Substitutions in an antibody Fv against a Micromonospora helix-turn-helix regulator

A tryptophan on one of the target's helices is the most distinctive residue of this site, a broad aromatic ring among leucines, alanines and charged side chains. The target is a helix-turn-helix transcriptional regulator from Micromonospora, possibly a single domain of it, and the binder is an antibody Fv. All structures and binding effects here came from computation, with nothing measured.

Target sequence: MTRSRAQDLNVCGVTAAIAVIDGKWKTALLWLLESGPRRPGELRRQLPGLTEKVLTQALREMEGDGLVHREAYEVLPLKTEYSLTTFGRELAEALAPLSDWGHRRLDKLAEARTAS

Starting Fv: VH: EVQLVESGGGLVQPGGSLRLSCAASGFDLYYYVMHWVRQAPGKGLEWVASINEDFGWISYADSVKGRFTISADTSKNTAYLQMNSLRAEDTAVYYCARSKPGFRHRKMSMDYWGQGTLVTVSS VL: DIQMTQSPSSLSASVGDRVTITCRASQSISSYLAWYQQKPGKAPKLLIYSASSLQSGVPSRFSGSRSGTDFTLTISSLQPEDFATYYCQQTLPTPLTFGQGTKVEIK

This is the structural model for those sequences.
Amino acid sequence: MTRSRAQDLNVCGVTAAIAVIDGKWKTALLWLLESGPRRPGELRRQLPGLTEKVLTQALREMEGDGLVHREAYEVLPLKTEYSLTTFGRELAEALAPLSDWGHRRLDKLAEARTAS
Amino acid sequence: EVQLVESGGGLVQPGGSLRLSCAASGFDLYYYVMHWVRQAPGKGLEWVASINEDFGWISYADSVKGRFTISADTSKNTAYLQMNSLRAEDTAVYYCARSKPGFRHRKMSMDYWGQGTLVTVSS
Amino acid sequence: DIQMTQSPSSLSASVGDRVTITCRASQSISSYLAWYQQKPGKAPKLLIYSASSLQSGVPSRFSGSRSGTDFTLTISSLQPEDFATYYCQQTLPTPLTFGQGTKVEIK
């Protein structure tokens, strides 16, 4: 059975996963949020190249993809935090062996250069 | 072989400045998290600052924010710690260390450390 | 900020003894915990990452475990070269924090 339509649906699971983490900001945000909830100001201080506009857009897209949850607390001053959803945490766990593979490749490249 | 070699420590008066260097070899520091961790004489370990060039990520301990600046020069495979407005309580051996910026529980564990460089701040 | 509380501050033991060092996190850190060994005048050395995973090149007499926010480093049969100070570290987001250390002395 052939896939019927692939243009906007990504027919390969790997391609679909890559699409939700496109660009370094979403991967970096997933990386930071894996270890706990963060306020937007905290994320910006830790990613100094990331503007407020770009951060806001990236977080909206990640929320729309079901990766992050936005919590607004009814306190003064108003407090907003982002955290990973269960689905977002599953994606981060799925990236772990790929990240390990990538670092093993980097180690192999370093060894080849020193070995002559 | 992965190596980290710190340099730039010394004796400095309060209010003074020093720049520490961490020369990395055996890996491309661009893809790793680099840390500075200090240890006052006879005391425990205290994290100071971290950087990852790939993600554009930087973080500082509250005790050094506004006074210290971490940076890296990937062309020289070297990380730096610029320390300004030094105080007596900044006296410590300063280590650099690295972490793989992976996902899951490995995260910020520091798998390689340098030998340390001593910074003494006294009047 | 997450505080890491180690106990004991120091201990003395004989070669061959089973040694246990405990580290408690002030809040849940999942398995985001590392153990380090530091000998006098030397840099720390990573022993355990992810609470229980043994770093490459570390003897199998070292092990780590987790129960909730309590973490344990165990040396199953203490050797003379295990005289050192041991630190835990939460590996979660910054600020990264270490326990205050446990000095192990061998009689």
């Amino acid at each position: 059975m052939t896939r019927s339509r692939a243009q906007d649906l990504n027919v390969c699971g790997v391609t679909a996963a890559i699409a939700v983490i496109d660009g370094k900001w979403k991967t970096a945000l997933l990386w930071l949020l894996e270890s706990g909830p963060r306020r937007p100001g905290e994320l910006r201080r830790q990613l100094p190249g990331l503007t407020e506009k770009v951060l806001t857009q990236a977080l909206r897209e990640m929320e729309g993809d079901g990766l992050v949850h936005r919590e607004a607390y009814e306190v003064l001053p108003l407090k907003t935090e982002y955290s990973l959803t269960t689905f977002g945490r599953e994606l981060a766990e799925a990236l772990a062996p790929l990240s390990d593979w990538g670092h093993r490749r980097l180690d192999k490249l370093a060894e080849a250069r020193t070995a002559s | 072989e992965v190596q980290l070699v710190e340099s730039g420590g010394g004796l400095v008066q309060p209010g003074g400045s020093l720049r520490l260097s961490c020369a990395a070899s055996g890996f491309d520091l661009y893809y790793y998290v680099m840390h500075w961790v200090r240890q006052a004489p006879g005391k425990g370990l205290e994290w100071v600052a971290s950087i990852n060039e790939d993600f554009g990520w930087i973080s500082y301990a509250d005790s050094v924010k506004g006074r210290f600046t971490i940076s890296a020069d990937t062309s020289k495979n070297t990380a730096y710690l610029q320390m300004n407005s030094l105080r007596a309580e900044d006296t410590a051996v300063y280590y650099c260390a690295r972490s793989k910026p992976g996902f899951r529980h490995r995260k910020m564990s520091m798998d390689y450390w340098g030998q340390g460089t001593l910074v003494t701040v006294s009047s | 900020d997450i505080q890491m509380t180690q106990s004991p501050s120091s201990l003395s033991a004989s070669v061959g003894d089973r040694v246990t060092i405990t580290c408690r996190a002030s809040q849940s850190i999942s398995s985001y915990l590392a153990w380090y060994q530091q000998k006098p005048g030397k840099a720390p050395k990573l022993l355990i990452y992810s609470a229980s995973s043994l770093q490459s090149g570390v003897p199998s007499r070292f092990s780590g475990s987790r129960s909730g926010t309590d973490f344990t480093l165990t040396i199953s049969s203490l050797q003379p070269e295990d005289f050192a100070t041991y630190y835990c570290q939460q590996t979660l987001p910054t600020p990264l924090t270490f326990g205050q250390g446990t000095k192990v002395e061998i009689k």

Numbering runs sequentially along each chain and follows no antibody scheme. Antibody residues are marked heavy or light, and unmarked residues belong to the target.

In the starting model, all three heavy loops met the tryptophan, W31. CDR-H1 also reached H103, L106 and D107, CDR-H2 ran along Q46 to P48, and CDR-H3 extended toward A92, L95 and A96. The light chain touched E34, S35 and Q46. Each trial was made on the baseline, meaning the best design up to that point.

Trial 1. Heavy W57→F, in CDR-H2, was predicted to strengthen binding. The tryptophan had packed against W31, L32, Q46 and L47 and hydrogen bonded to Q46. Phenylalanine kept the packing on W31, L32 and Q46 but gave up L47 and the hydrogen bond. Those losses do not explain a gain, though the smaller ring may have fitted more comfortably. This became the baseline.

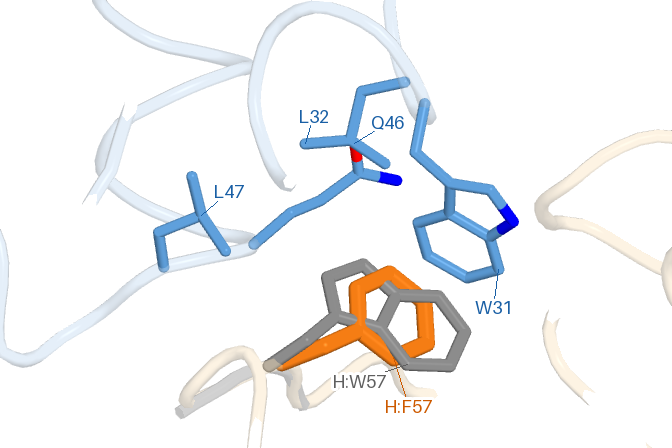
Heavy W57→F beside W31, L32, Q46 and L47, with the old side chain gray, the new one orange and target residues blue. Each close-up shows one of several predicted models, with close polar atoms joined by dashes; some don't hold up in repeat predictions, and the text doesn't count them.

Trial 2. With heavy G56→M in CDR-H2 and heavy P101→S in CDR-H3, predicted affinity fell. The glycine had only grazed Q46, L47 and P48, whereas methionine reached over to K24 and W25. Serine replaced the proline's packing on W31 and H103 with backbone hydrogen bonds to them, and heavy Y31 lost its backbone hydrogen bond to H103. Glycine and proline both shape loops in unusual ways, so either substitution could have been costly. The baseline stayed.

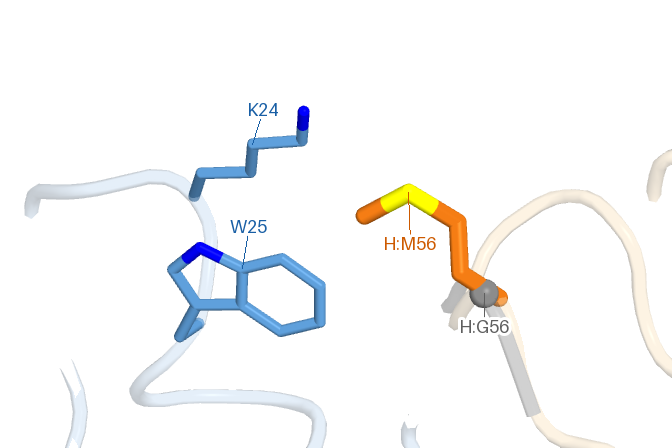
Heavy G56→M with target K24 and W25.

Trial 3. Heavy S59→T in CDR-H2 together with heavy K100→G in CDR-H3 was predicted to be severely damaging. The serine had hardly met Q46, but the lysine had lain against H103 and formed a salt bridge with D107. The variant could not be placed reliably on the target, so its contacts were unknown. Losing the lysine's charge and reach seemed the likelier cause, although the threonine was not tested separately. Neither was kept.

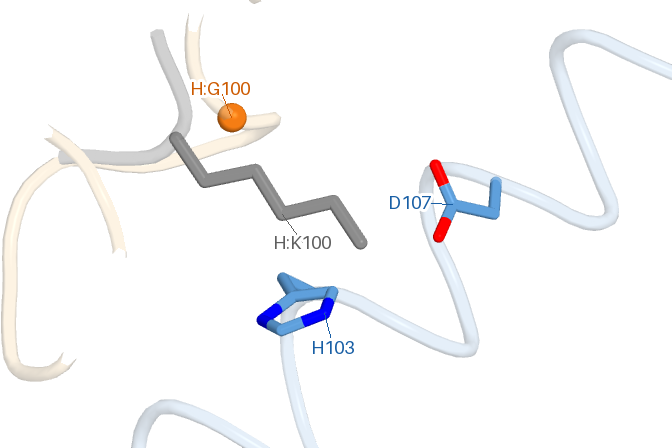
Heavy K100→G with target H103 and D107.

Trial 4. Heavy R104→E, in CDR-H3, was predicted to weaken binding. Arginine had packed on E93, formed a salt bridge with it and made a backbone hydrogen bond to E34. Glutamate lost these contacts and put a negative charge near D100. Heavy Y32 also came off H103, heavy F55 came off T27, and heavy K107 lost its hydrogen bond to the W31 backbone. Repulsion from this acidic surface may have unsettled the wider interface, and the arginine stayed.

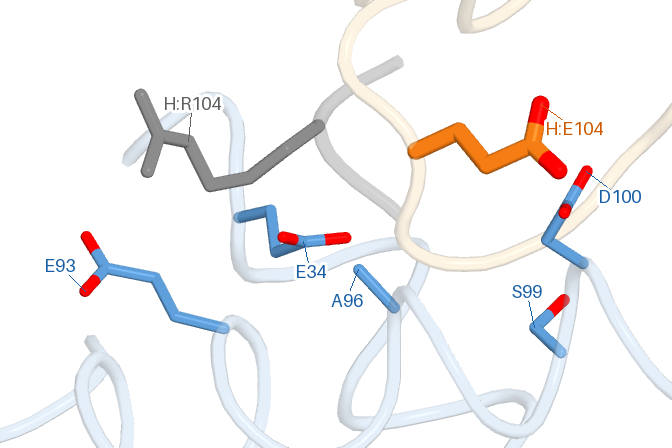
Heavy R104→E among E34, E93, A96, S99 and D100.

Trial 5. Predicted affinity fell sharply with heavy F57→I and heavy S59→G, both in CDR-H2. Isoleucine held on to W31 but no longer reached L32 or Q46, and glycine lost the serine's marginal contact with Q46. Heavy V33 left W31 and light P93 left S35. New packing by heavy R104 on A96, and by heavy K107 and light Y32 on E34, did not compensate. A branched side chain probably covered this patch less well than a flat ring, though the glycine may also have loosened the loop. Both were dropped.

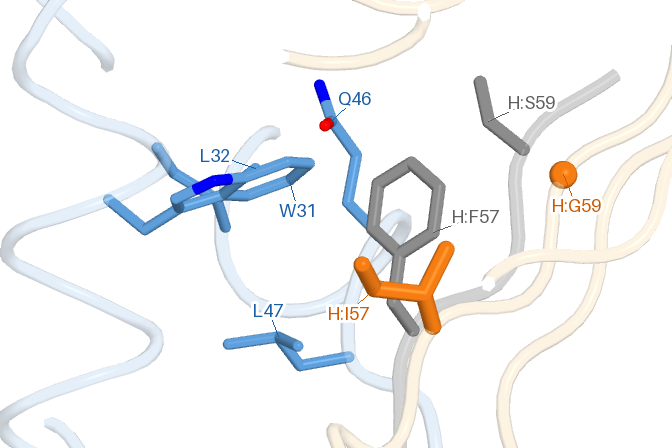
Heavy F57→I and heavy S59→G near W31, L32, Q46 and L47.

Trial 6. The pairing of heavy F103→I in CDR-H3 with light P93→V in CDR-L3 was predicted to weaken binding greatly. The phenylalanine had sat in a largely nonpolar pocket lined by T27, L30, W31, E34, A92, L95 and A96, while the proline had rested on S35. No dependable model of the complex emerged. Isoleucine is hydrophobic but may have been too short to fill that pocket, and the valine's share was unknown. The baseline was unchanged.

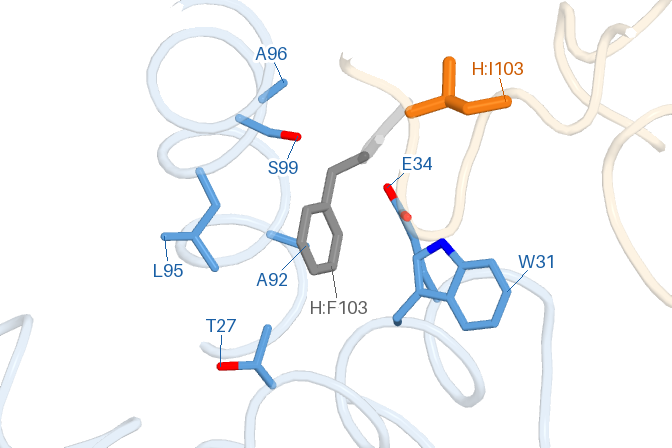
Heavy F103→I laid onto the earlier design's pose, with T27, W31, E34, A92, L95, A96 and S99.

Trial 7. Heavy K100→R and heavy M108→F, both in CDR-H3, were predicted to be advantageous together. Arginine retained the lysine's contact with H103 and salt bridge to D107, and added a salt bridge to D100. Phenylalanine packed on W31, as methionine had. Heavy K107 and the light L92 backbone gained hydrogen bonds to S35, while light P93 stopped packing there. Arginine's broad charged group plausibly suited the neighbouring aspartates, and a ring may have suited W31, but the effects could not be separated. Both entered the baseline.

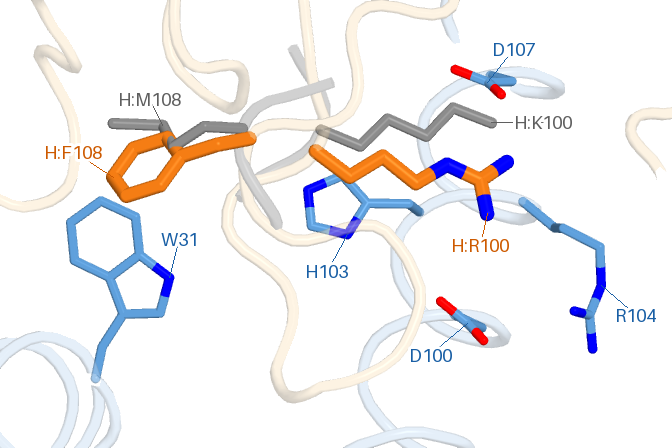
Heavy K100→R and heavy M108→F with target W31, D100, H103, R104 and D107.

Trial 8. Combining heavy F57→W with heavy R104→E was predicted to be very damaging. These replaced the ring lying on W31, L32 and Q46 and the arginine paired with E93, and the resulting binding mode was too uncertain to read. The result agreed with trials 1 and 4, where tryptophan and glutamate had each been the less favorable residue. Neither was carried forward.

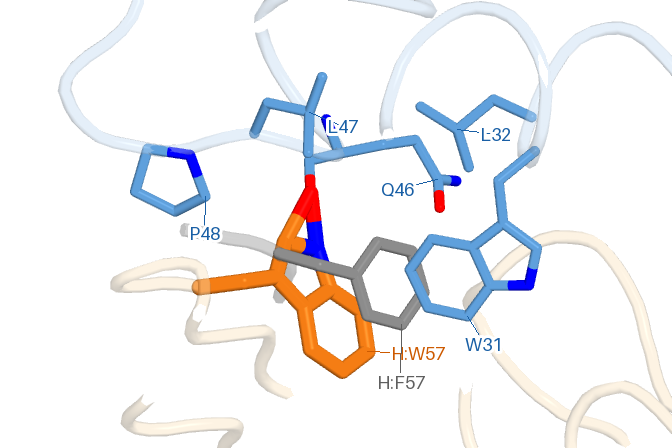
Heavy F57→W beside W31, L32, Q46, L47 and P48.

Trial 9. For heavy G56→S with heavy F103→Q, predicted affinity dropped steeply. The glycine had been skirting Q46 to P48, and the phenylalanine had filled the pocket between W31 and L95. Again the modelling settled on no convincing complex. A polar amide would be expected to suit that greasy pocket poorly, but the serine could have contributed too. The baseline held.

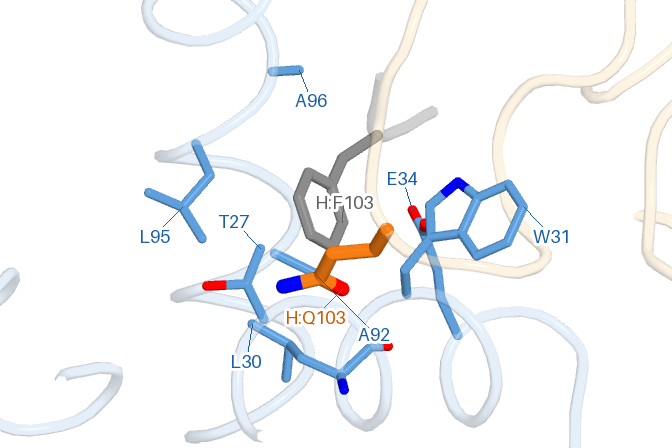
Heavy F103→Q laid onto the earlier design's pose, with T27, L30, W31, E34, A92, L95 and A96.

Trial 10. Heavy G56→I on its own was predicted to weaken binding severely. Where glycine had brushed Q46 to P48, isoleucine packed on W25, and in CDR-H3 heavy R104 lost its salt bridge to E93. Extra hydrophobic contact was therefore no guarantee of improvement. The loop may need a backbone conformation that glycine adopts easily and other residues do not. Glycine was retained.

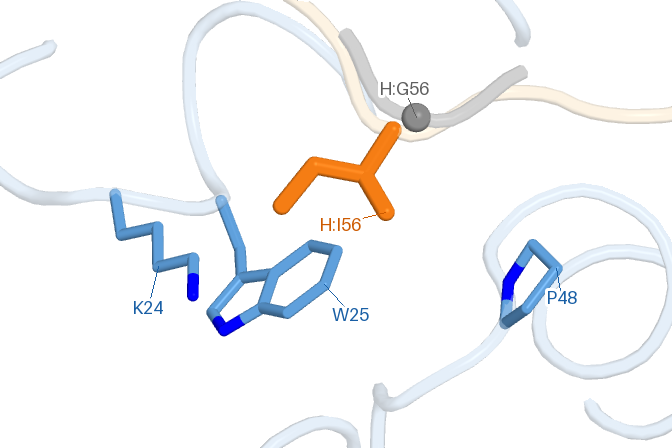
Heavy G56→I with K24, W25 and P48.

Trial 11. Heavy G56→S alongside light L92→E, in CDR-L3, brought a large fall in predicted affinity. Serine, like the larger replacements for this glycine, touched W25. The leucine had packed on S35 and hydrogen bonded to it through the backbone. Glutamate also packed on and hydrogen bonded to S35, and added a salt bridge to R38. Light Y32 gained packing on S35, while heavy K107 lost its hydrogen bond there. The glutamate's contacts looked reasonable, which put suspicion on the serine without proving it. Both were discarded.

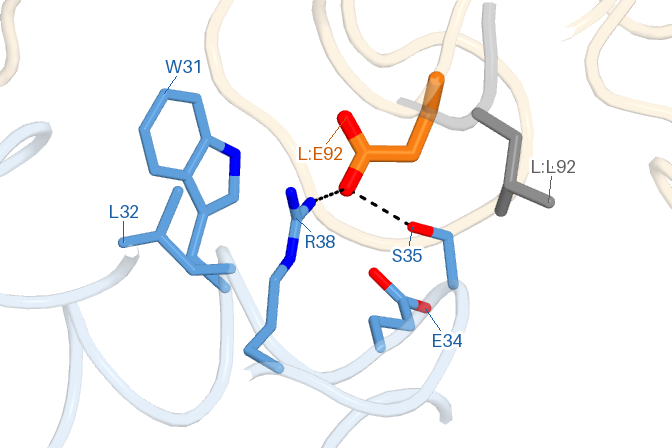
Light L92→E with W31, L32, E34, S35 and R38.

Trial 12. Heavy R104→G was predicted to be tolerated, with binding about level with the baseline. The packing and salt bridge with E93 disappeared, while the backbone hydrogen bond to E34 survived. The arginine side chain thus appeared to add little, suggesting that glutamate's problem in trial 4 was the negative charge it introduced. With no clear gain, the baseline kept arginine.

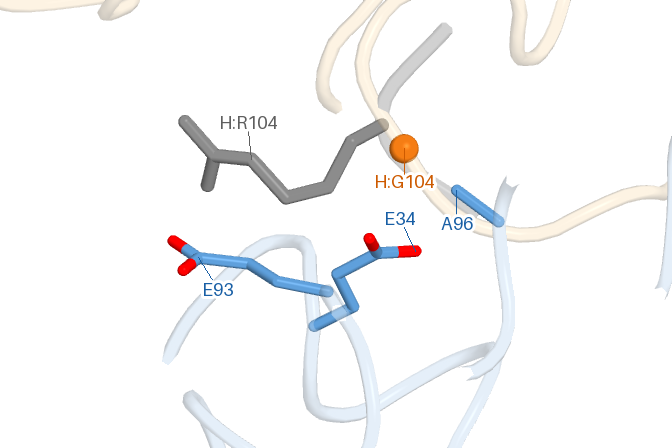
Heavy R104→G with E34, E93 and A96.

Trial 13. Heavy Y31→F in CDR-H1 plus heavy G56→M was predicted to weaken binding by a wide margin. Phenylalanine reproduced the tyrosine's backbone hydrogen bond to H103 and its packing on L106. Methionine again touched W25 instead of the Q46 to P48 stretch. Given trial 10, the missing glycine was the more probable cause, though a role for the tyrosine hydroxyl could not be excluded. Neither substitution was adopted.

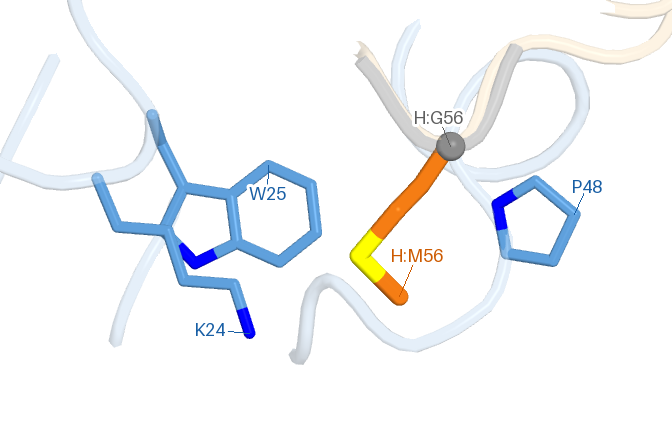
Heavy G56→M with K24, W25 and P48.

Trial 14. With heavy N52→L in CDR-H2 and light P93→Q in CDR-L3, predicted affinity rose. The asparagine had made no consistent target contact, whereas leucine packed on W31. The proline had lain just within reach of S35 and R38, and glutamine hydrogen bonded to R38. Heavy P101 lost a backbone hydrogen bond to W31. More nonpolar cover for the tryptophan and a polar partner for R38 could each have helped. The pair was kept.

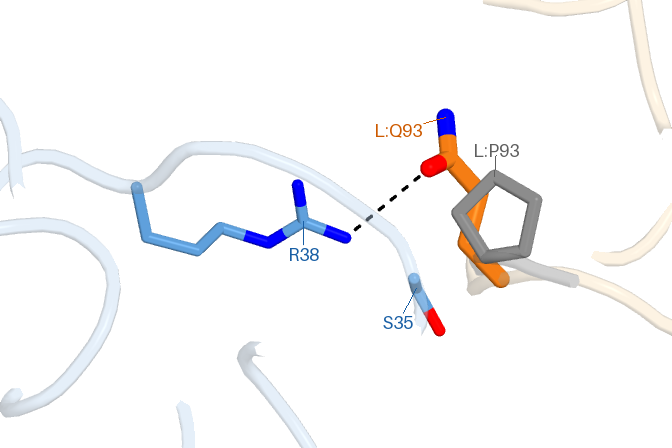
Light P93→Q with S35 and R38.

The best design overall came from trial 14 and carried heavy N52→L, W57→F, K100→R and M108→F with light P93→Q. It was predicted to bind far more strongly than the starting Fv, and its interface was modelled with confidence.

Final Fv: VH: EVQLVESGGGLVQPGGSLRLSCAASGFDLYYYVMHWVRQAPGKGLEWVASILEDFGFISYADSVKGRFTISADTSKNTAYLQMNSLRAEDTAVYYCARSRPGFRHRKFSMDYWGQGTLVTVSS VL: DIQMTQSPSSLSASVGDRVTITCRASQSISSYLAWYQQKPGKAPKLLIYSASSLQSGVPSRFSGSRSGTDFTLTISSLQPEDFATYYCQQTLQTPLTFGQGTKVEIK

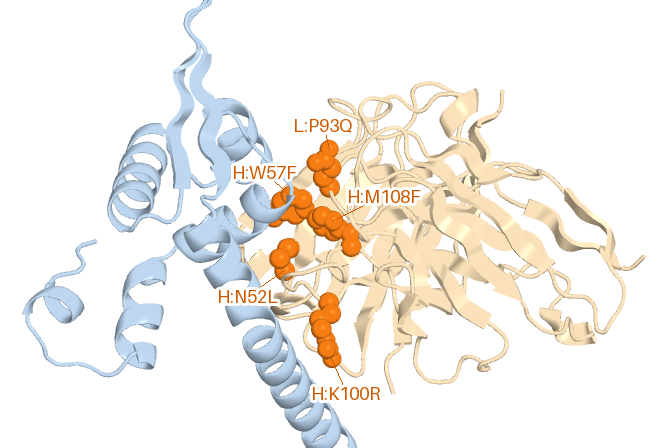
The whole final complex, with the target pale blue, the binder pale orange and side chains that differ from the start as orange spheres.

For this target, the predictions favor surrounding W31 with nonpolar side chains, here heavy V33, L52, F55, F57, P101 and F108, and filling the adjacent pocket with an aromatic ring such as heavy F103. At heavy 57 they prefer phenylalanine to tryptophan. They also favor a long positive side chain at heavy 100, facing D100 and D107, and hydrogen-bonding partners for E34, S35, R38 and Q46, supplied here by light Y32, the light L92 backbone, light Q93 and light T94. Heavy 104 can do without a side chain, but negative charge there is disfavored. Heavy 56 is best left as glycine, since every variant that replaced it was predicted to bind more weakly. Smaller or polar residues at heavy 103 and loss of the charge at heavy 100 also look worth avoiding, although those were only tried alongside other substitutions.